# Reading a minibinder's interface with a ChrR-like cupin

A leucine sits just before the end of the target chain, its greasy side chain neighbouring a proline and an alanine on the final strand. The target is a ChrR-like cupin domain-containing protein from Actinomycetes, and its partner is a 71-residue minibinder. Every structure and binding verdict here comes from prediction rather than experiment.

Target sequence: MSTTPTTTQTGRPADGHRPATVLRGLLSPEGLDALDWTTWSEPGRAGVEAVRLYTTDGPSPATGLISRMGPGAHGDLHEHLGYEAMFVLQGELCDDSGARYTTGDLIVVEPGSVHQVSTETGCVVLGFRDAPTAPLG

Starting binder: PPSSGRPLTPAEIAATRRRIRQILERYGLELDDATFDRLFNEAVREHPNSAEAIVMYVNRRAFALSGVLNI

Predicted starting complex, target first:
């Protein structure tokens, strides 16, 4: 039995592999504190830091974001133009209807929802928006 | 019975116009005057009795294509 060995390699790194970004330990206070937080300096929020995961290109950008809201932080009243899925990693988030969301809660905000959010004691929220929001004042 | 409340007064309409302009300016959204006037006039026609509905109408359209995602 004479065989010429055929060496085949497929999927090797030369074809454009891109390593994933990994944020570790998000279920612990230590892991959250170690993230690369930046101050939110744009209008519409007060007392907020962010870790920006991505913003897609195009006319209706989708965004992945982790928000850290300090005690007394709040945002402007706004309408969601698409869905947002929010997961509370730490603390509690309140809205102007009186709803309260705490660690481990997953909230799905539907298009057309209007709310204002705040926290008295602080929170960390992982959020994915599939479209922008429209501030209402 | 009326499907909505009474029509907004001219003063209430003017105040609603100013409110929307202040929101756009605060968020740095540039919208030319002709486009703003068209959207605002459409909003008043569609929602003559509700300032909140007028704001929602205009801002939904103005911010739908905005790159501002910080709310």
């Amino acid at each position: 039995m004479s065989t010429t060995p055929t060496t085949t390699q497929t999927g090797r790194p030369a074809d454009g592999h891109r390593p994933a970004t990994v944020l570790r330990g998000l279920l612990s206070p230590e892991g959250l504190d170690a993230l690369d937080w930046t101050t939110w300096s744009e209008p519409g929020r007060a007392g907020v830091e962010a870790v920006r995961l991505y913003t897609t290109d195009g006319p209706s950008p989708a965004t992945g974001l982790i928000s850290r809201m300090g005690p007394g932080a709040h945002g402007d009243l706004h309408e969601h133009l698409g869905y947002e899925a929010m997961f509370v990693l730490q603390g509690e988030l309140c809205d102007d209807s009186g709803a309260r969301y705490t660690t481990g809660d997953l909230i799905v905000v539907e298009p057309g929802s209007v709310h204002q959010v705040s926290t008295e004691t602080g929170c960390v929220v992982l959020g994915f928006r599939d479209a922008p929001t429209a501030p209402l004042g | 019975p009326p499907s909505s409340g009474r029509p907004l007064t001219p003063a209430e309409i003017a105040a609603t116009r100013r409110r929307i302009r202040q929101i756009l300016e605060r968020y740095g959204l540039e919208l030319d005057d002709a486009t703003f006037d068209r959207l605002f006039n459409e909003a008043v026609r569609e929602h003559p009795n509700s300032a909140e509905a007028i704001v929602m109408y205009v801002n939904r359209r103005a911010f739908a294509l905005s790159g501002v995602l910080n709310i």

In the binder's first helix, Arg19, Ile23 and Tyr27 meet the target's Pro135–Gly137 stretch, while Arg26 pairs with target Asp76. From the third helix, Val55, Met56, Asn59 and Phe63 line target Ala134–Leu136, and Arg60 reaches target Glu79. The binder ends in a loop, its tail. Each mutant is made from the running best and compared with it.

## R19E and L65I

What happens with a charge reversal in the first helix and a leucine isomer in the tail?

Result: The mutant is predicted to bind far more weakly. Binder Arg19 hydrogen-bonds to the backbone of target Leu136, and binder Leu65 rests against target Pro59, but the mutant has no reliable pose. Glutamate cannot donate that bond, although either mutation could be responsible.

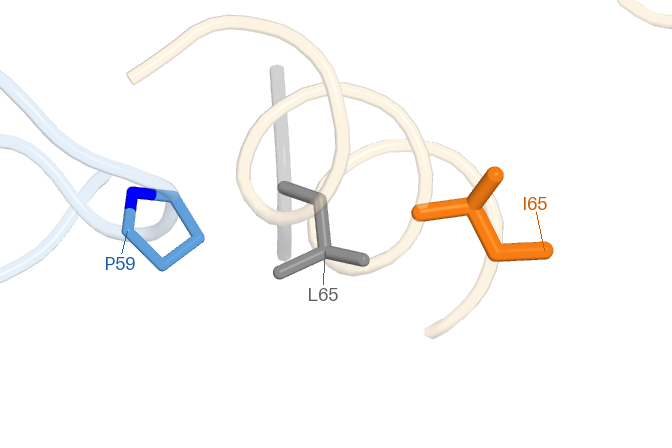
L65I laid onto the earlier pose near target Pro59, with the old side chain gray, the new one orange and target residues blue. The close-ups each come from a single predicted structure, whose polar contacts are dashed; the text follows the consensus of the predictions, so the two can differ.

## N59Y and I71Q

How do an aromatic ring in the third helix and a polar tail tip fare?

Result: A large predicted loss, with no dependable placement. Binder Asn59 hydrogen-bonds to the backbone of target Pro135, and the Ile71 backbone bonds to target Arg45. Tyrosine may be too long to replace asparagine, but the two effects cannot be separated.

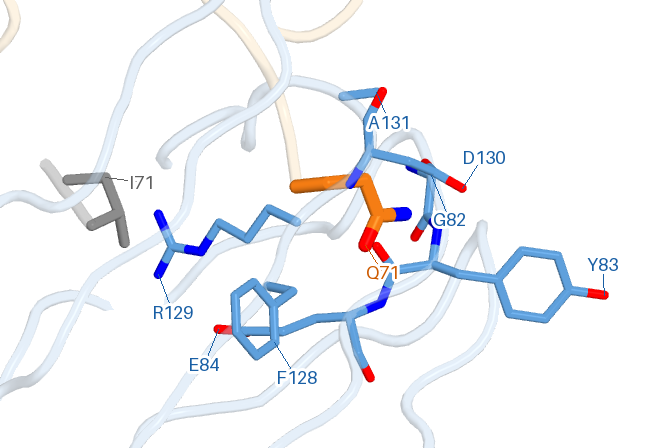
I71Q laid onto the earlier pose, near target Gly82–Glu84 and Phe128–Ala131.

## R60T

What does a short, neutral threonine do at binder position 60?

Result: It is far inferior by the score. Arg60 forms a salt bridge with target Glu79 and leans on target Leu81. Threonine lacks both the charge and the reach, which may be why its binding mode is uncertain.

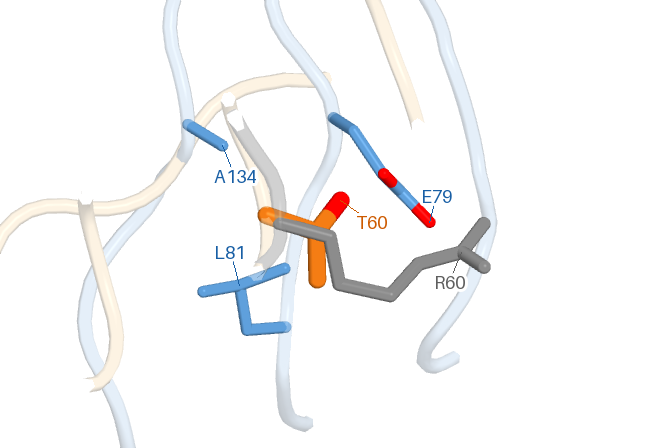
R60T on the earlier pose, with target Glu79, Leu81 and Ala134.

## A64Q and S66A

What follows from changing the junction of helix and tail?

Result: Predicted binding weakens sharply, and no clear pose emerges. Binder Ala64 and Ser66 only graze the target's loops, including Pro132. Such light contacts do not explain the loss.

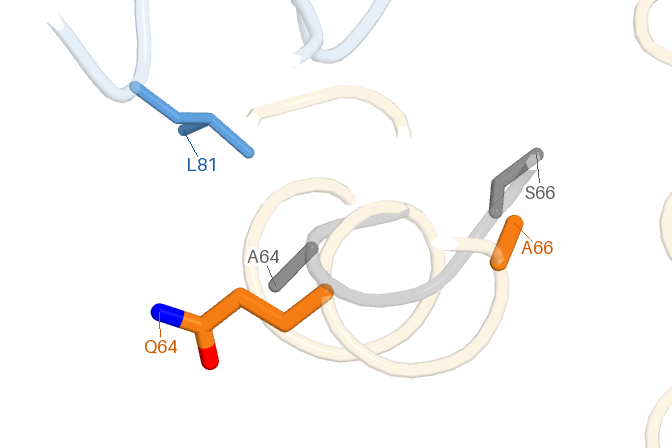
A64Q and S66A on the earlier pose, beside target Leu81.

## R60A

How does alanine compare with the binder's Arg60?

Result: Another large predicted loss, again without a trustworthy pose. Both polar and nonpolar replacements fall short, suggesting that arginine's long reach to the acidic target Glu79 is what counts.

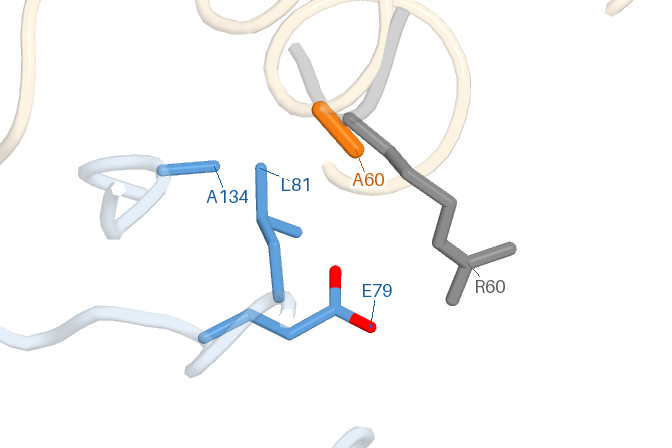
R60A on the earlier pose, with target Glu79, Leu81 and Ala134.

## L65R

What if the binder's Leu65 becomes a positively charged arginine?

Result: The mutant is predicted to bind more tightly and becomes the running best. Arg65 still lies against target Pro59, plausibly using its hydrocarbon stem much as leucine would. Binder Ile71 also gains contact with target Trp40, so the benefit may lie in how the tail settles.

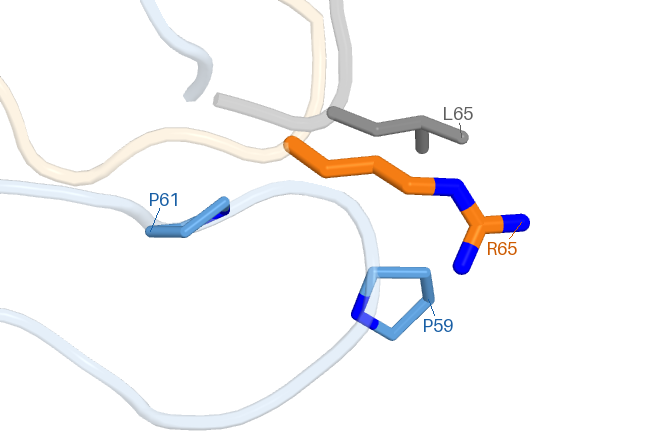
L65R beside target Pro59 and Pro61.

## V55E

How does an acid behave at position 55 of the third helix?

Result: It is predicted to bind much more weakly. Binder Val55 just brushes target Leu136 in the running best, and the mutant cannot be placed with confidence. A carboxylate, which prefers water, probably suits this oily neighbour poorly.

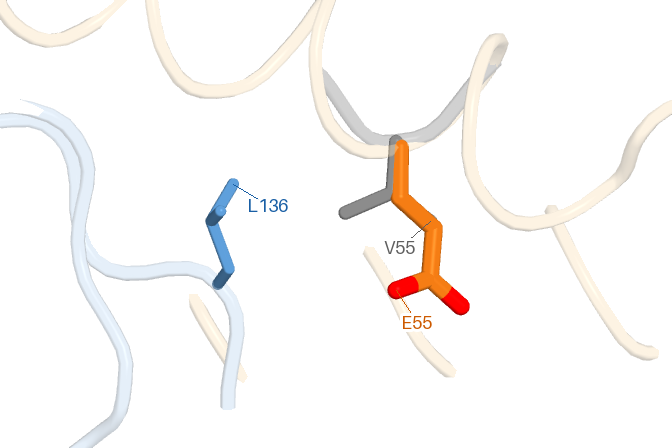
V55E on the earlier pose, next to target Leu136.

## R60I and N70L

What comes of making two polar binder residues hydrophobic?

Result: The pair is far inferior by the score and yields no convincing complex. Isoleucine cannot reproduce Arg60's salt bridge to target Glu79, nor leucine Asn70's side-chain hydrogen bond to target Thr133. The earlier Arg60 mutants suggest R60I could suffice, leaving the effect of N70L open.

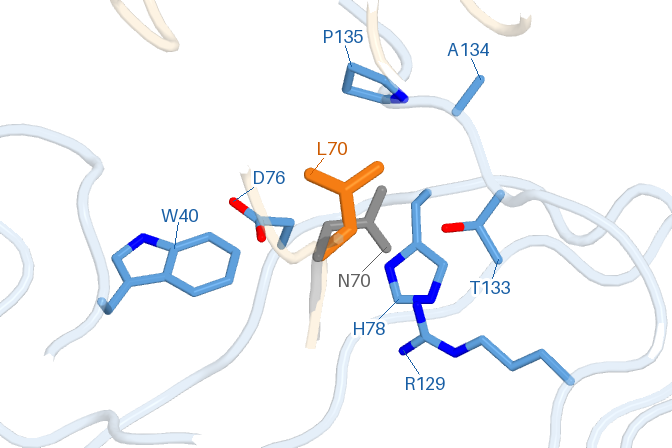
N70L among target Trp40, Asp76, His78, Arg129 and Thr133–Pro135.

## N70F

What does phenylalanine alone do at tail position 70?

Result: A predicted loss. Phe70 keeps the backbone hydrogen bond to target Arg129 and presses against target Arg45, His78 and Thr133–Pro135, but the hydrogen bond to Thr133 disappears. Broader packing apparently does not repay the loss of a well-placed polar contact.

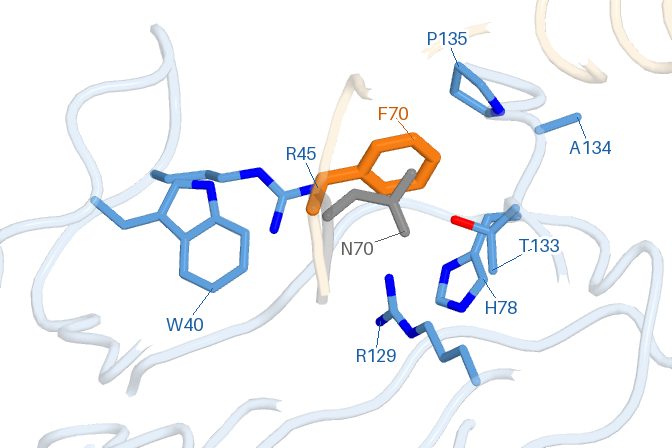
N70F among target Trp40, Arg45, His78, Arg129 and Thr133–Pro135.

## R65L and L69M

How does the tail respond to leucine back at 65 and methionine at 69?

Result: The mutant is predicted to bind far more weakly. Position 65 still touches target Pro59. Binder Met69 keeps target Trp40 and Thr63 but trades target Arg52 for the target's own Leu65, while binder Arg26 picks up target Pro43. Undoing L65R probably contributes; methionine's share is unknown.

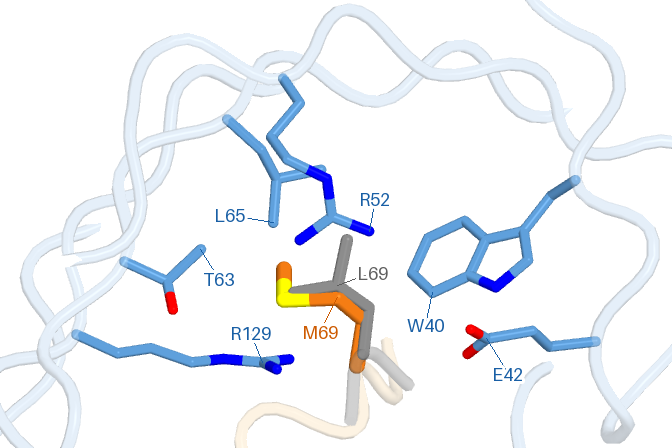
L69M with target Trp40, Glu42, Arg52, Thr63, Leu65 and Arg129.

## R19Y and M56R

What if the first helix gives up an arginine and the third acquires one?

Result: A predicted gain, and both mutations join the running best. Binder Tyr19 preserves the hydrogen bond to the backbone of target Leu136. Where Met56 lay against Leu136, Arg56 forms a salt bridge with target Glu79, joining binder Arg60 at that acid. Binder Arg26 also gains target Pro43. The new ion pair is an appealing explanation, though this mutant does not isolate it.

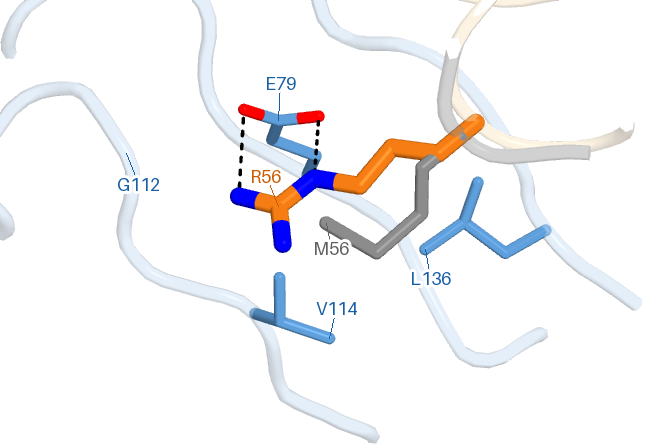
M56R with target Glu79, Gly112, Val114 and Leu136.

## R56M

What happens when methionine returns while binder Tyr19 stays?

Result: The reversion is far inferior by the score, with no settled pose. This isolates Arg56 as important alongside Tyr19, most likely because methionine offers no charge to target Glu79.

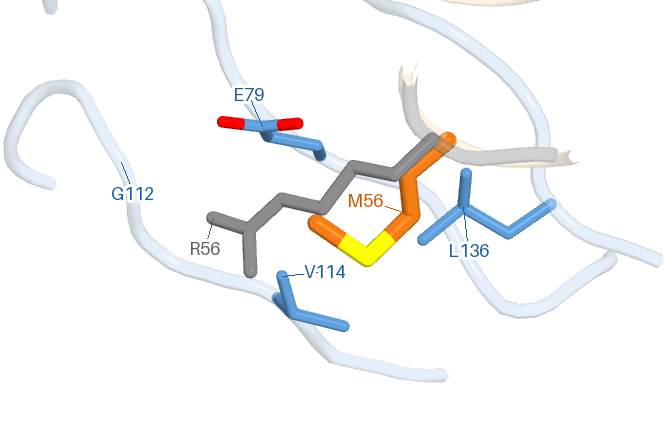
R56M on the earlier pose, with target Glu79, Gly112, Val114 and Leu136.

## G67D

How does aspartate compare with a flexible glycine in the tail?

Result: It is superior by the score and is carried forward. The backbone of binder Gly67 hydrogen-bonds to target Arg52, whereas Asp67 only skims target Arg52, Thr55 and Pro61. Binder Arg26 also loses its salt bridge to target Asp76. These contacts do not account for the gain.

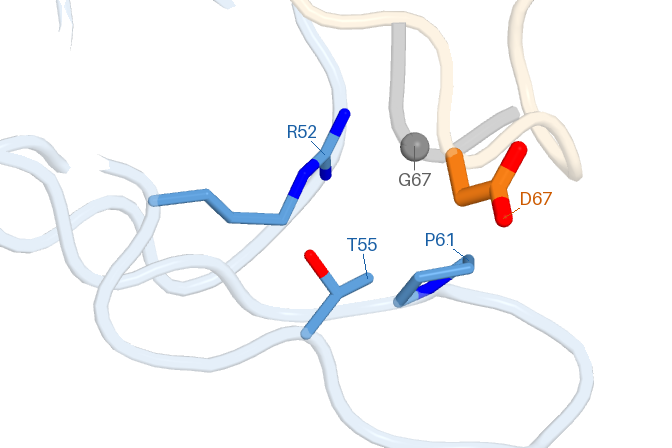
G67D near target Arg52, Thr55 and Pro61.

## R26E and V55L

What do a reversed charge at 26 and a larger hydrophobe at 55 bring?

Result: The mutant is predicted to bind more weakly. Binder Arg26, now paired with target Glu42, becomes a glutamate that hardly meets Glu42 or Pro43, perhaps through charge repulsion. Binder Leu55 stays on target Leu136, Arg56 shifts its packing from target Glu79 to Leu136, and Asn70 adds a hydrogen bond to target Arg129. Either mutation could carry the cost.

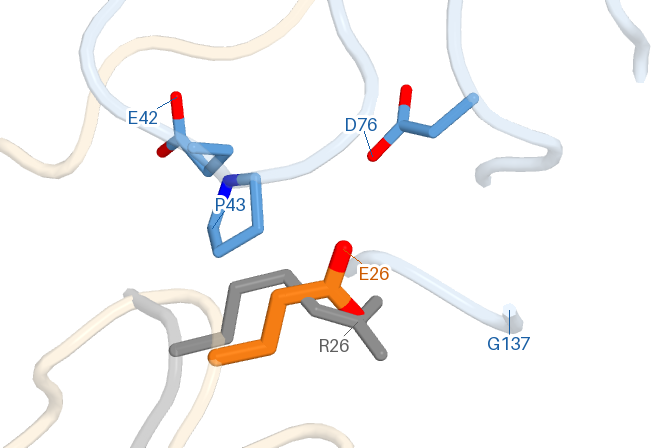
R26E with target Glu42, Pro43, Asp76 and Gly137.

## R56M alongside Asp67

How does methionine at 56 fare with the altered tail?

Result: A large predicted loss. Binder Arg56 pairs with target Glu79 and now also hydrogen-bonds to the backbone of target Gly112. The mutant adopts a different pose, with Met56 against target Asp57, suggesting that arginine helps fix the binder's orientation.

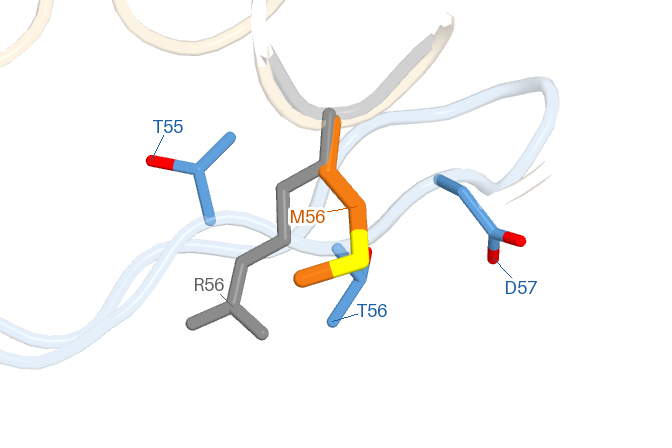
R56M with the old binder laid onto the new pose, near target Thr55, Thr56 and Asp57.

## F63R

What if arginine replaces the third helix's phenylalanine?

Result: Predicted binding is much weaker, and the docking becomes uncertain. Binder Phe63 covers target Ala134 and Pro135, a nonpolar patch that presumably suits a flat ring better than a flexible, charged chain.

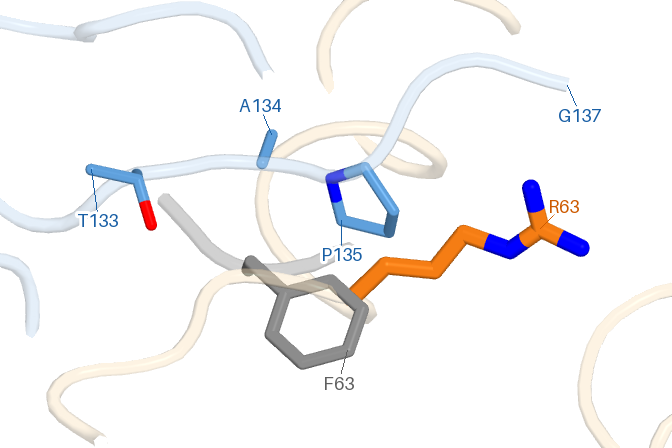
F63R with target Thr133, Ala134, Pro135 and Gly137.

## V55L

What does leucine at binder position 55 do by itself?

Result: It is inferior by the score. Leu55 keeps contact with target Leu136, but binder Arg56 again moves its packing from target Glu79 to Leu136. Binder Arg26 regains target Asp76 and binder Arg60 regains target Leu81, without making up the difference. The extra bulk may nudge Arg56 aside, and it could explain the earlier paired loss without R26E.

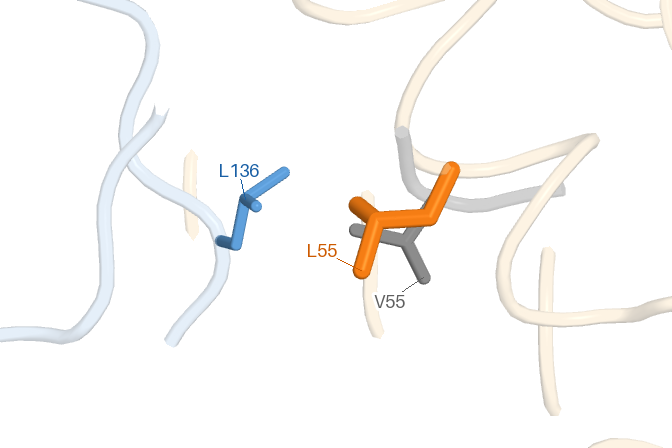
V55L beside target Leu136.

## The overall best: R19Y, M56R, L65R and G67D

The design carrying these four mutations is predicted to bind far more tightly than the start, and its interface is modelled with confidence.

Final binder: PPSSGRPLTPAEIAATRRYIRQILERYGLELDDATFDRLFNEAVREHPNSAEAIVRYVNRRAFARSDVLNI

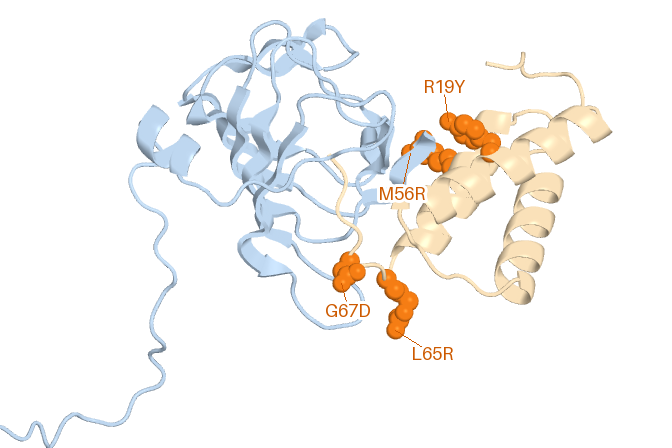
The final complex, with the target pale blue, the binder pale orange and side chains that differ from the start as orange spheres.

## What this target wants

The predictions favor long, positive side chains at binder positions 56 and 60, both paired with target Glu79. Along target Ala134–Gly137, they favor a compact Val55 and an aromatic Phe63. Binder Ile23 and Tyr27 add nonpolar cover there, while Tyr19 and Asn59 hydrogen-bond to the target backbone, though none of these four is tested alone.

In the tail, the favored residues are Arg65 against target Pro59, a small polar Asn70 at target Thr133, and Asp67 for reasons that remain unclear. The predictions argue against removing either arginine at Glu79, putting charge at binder positions 55 or 63, enlarging Val55, or trading Asn70's hydrogen bond for hydrophobic bulk.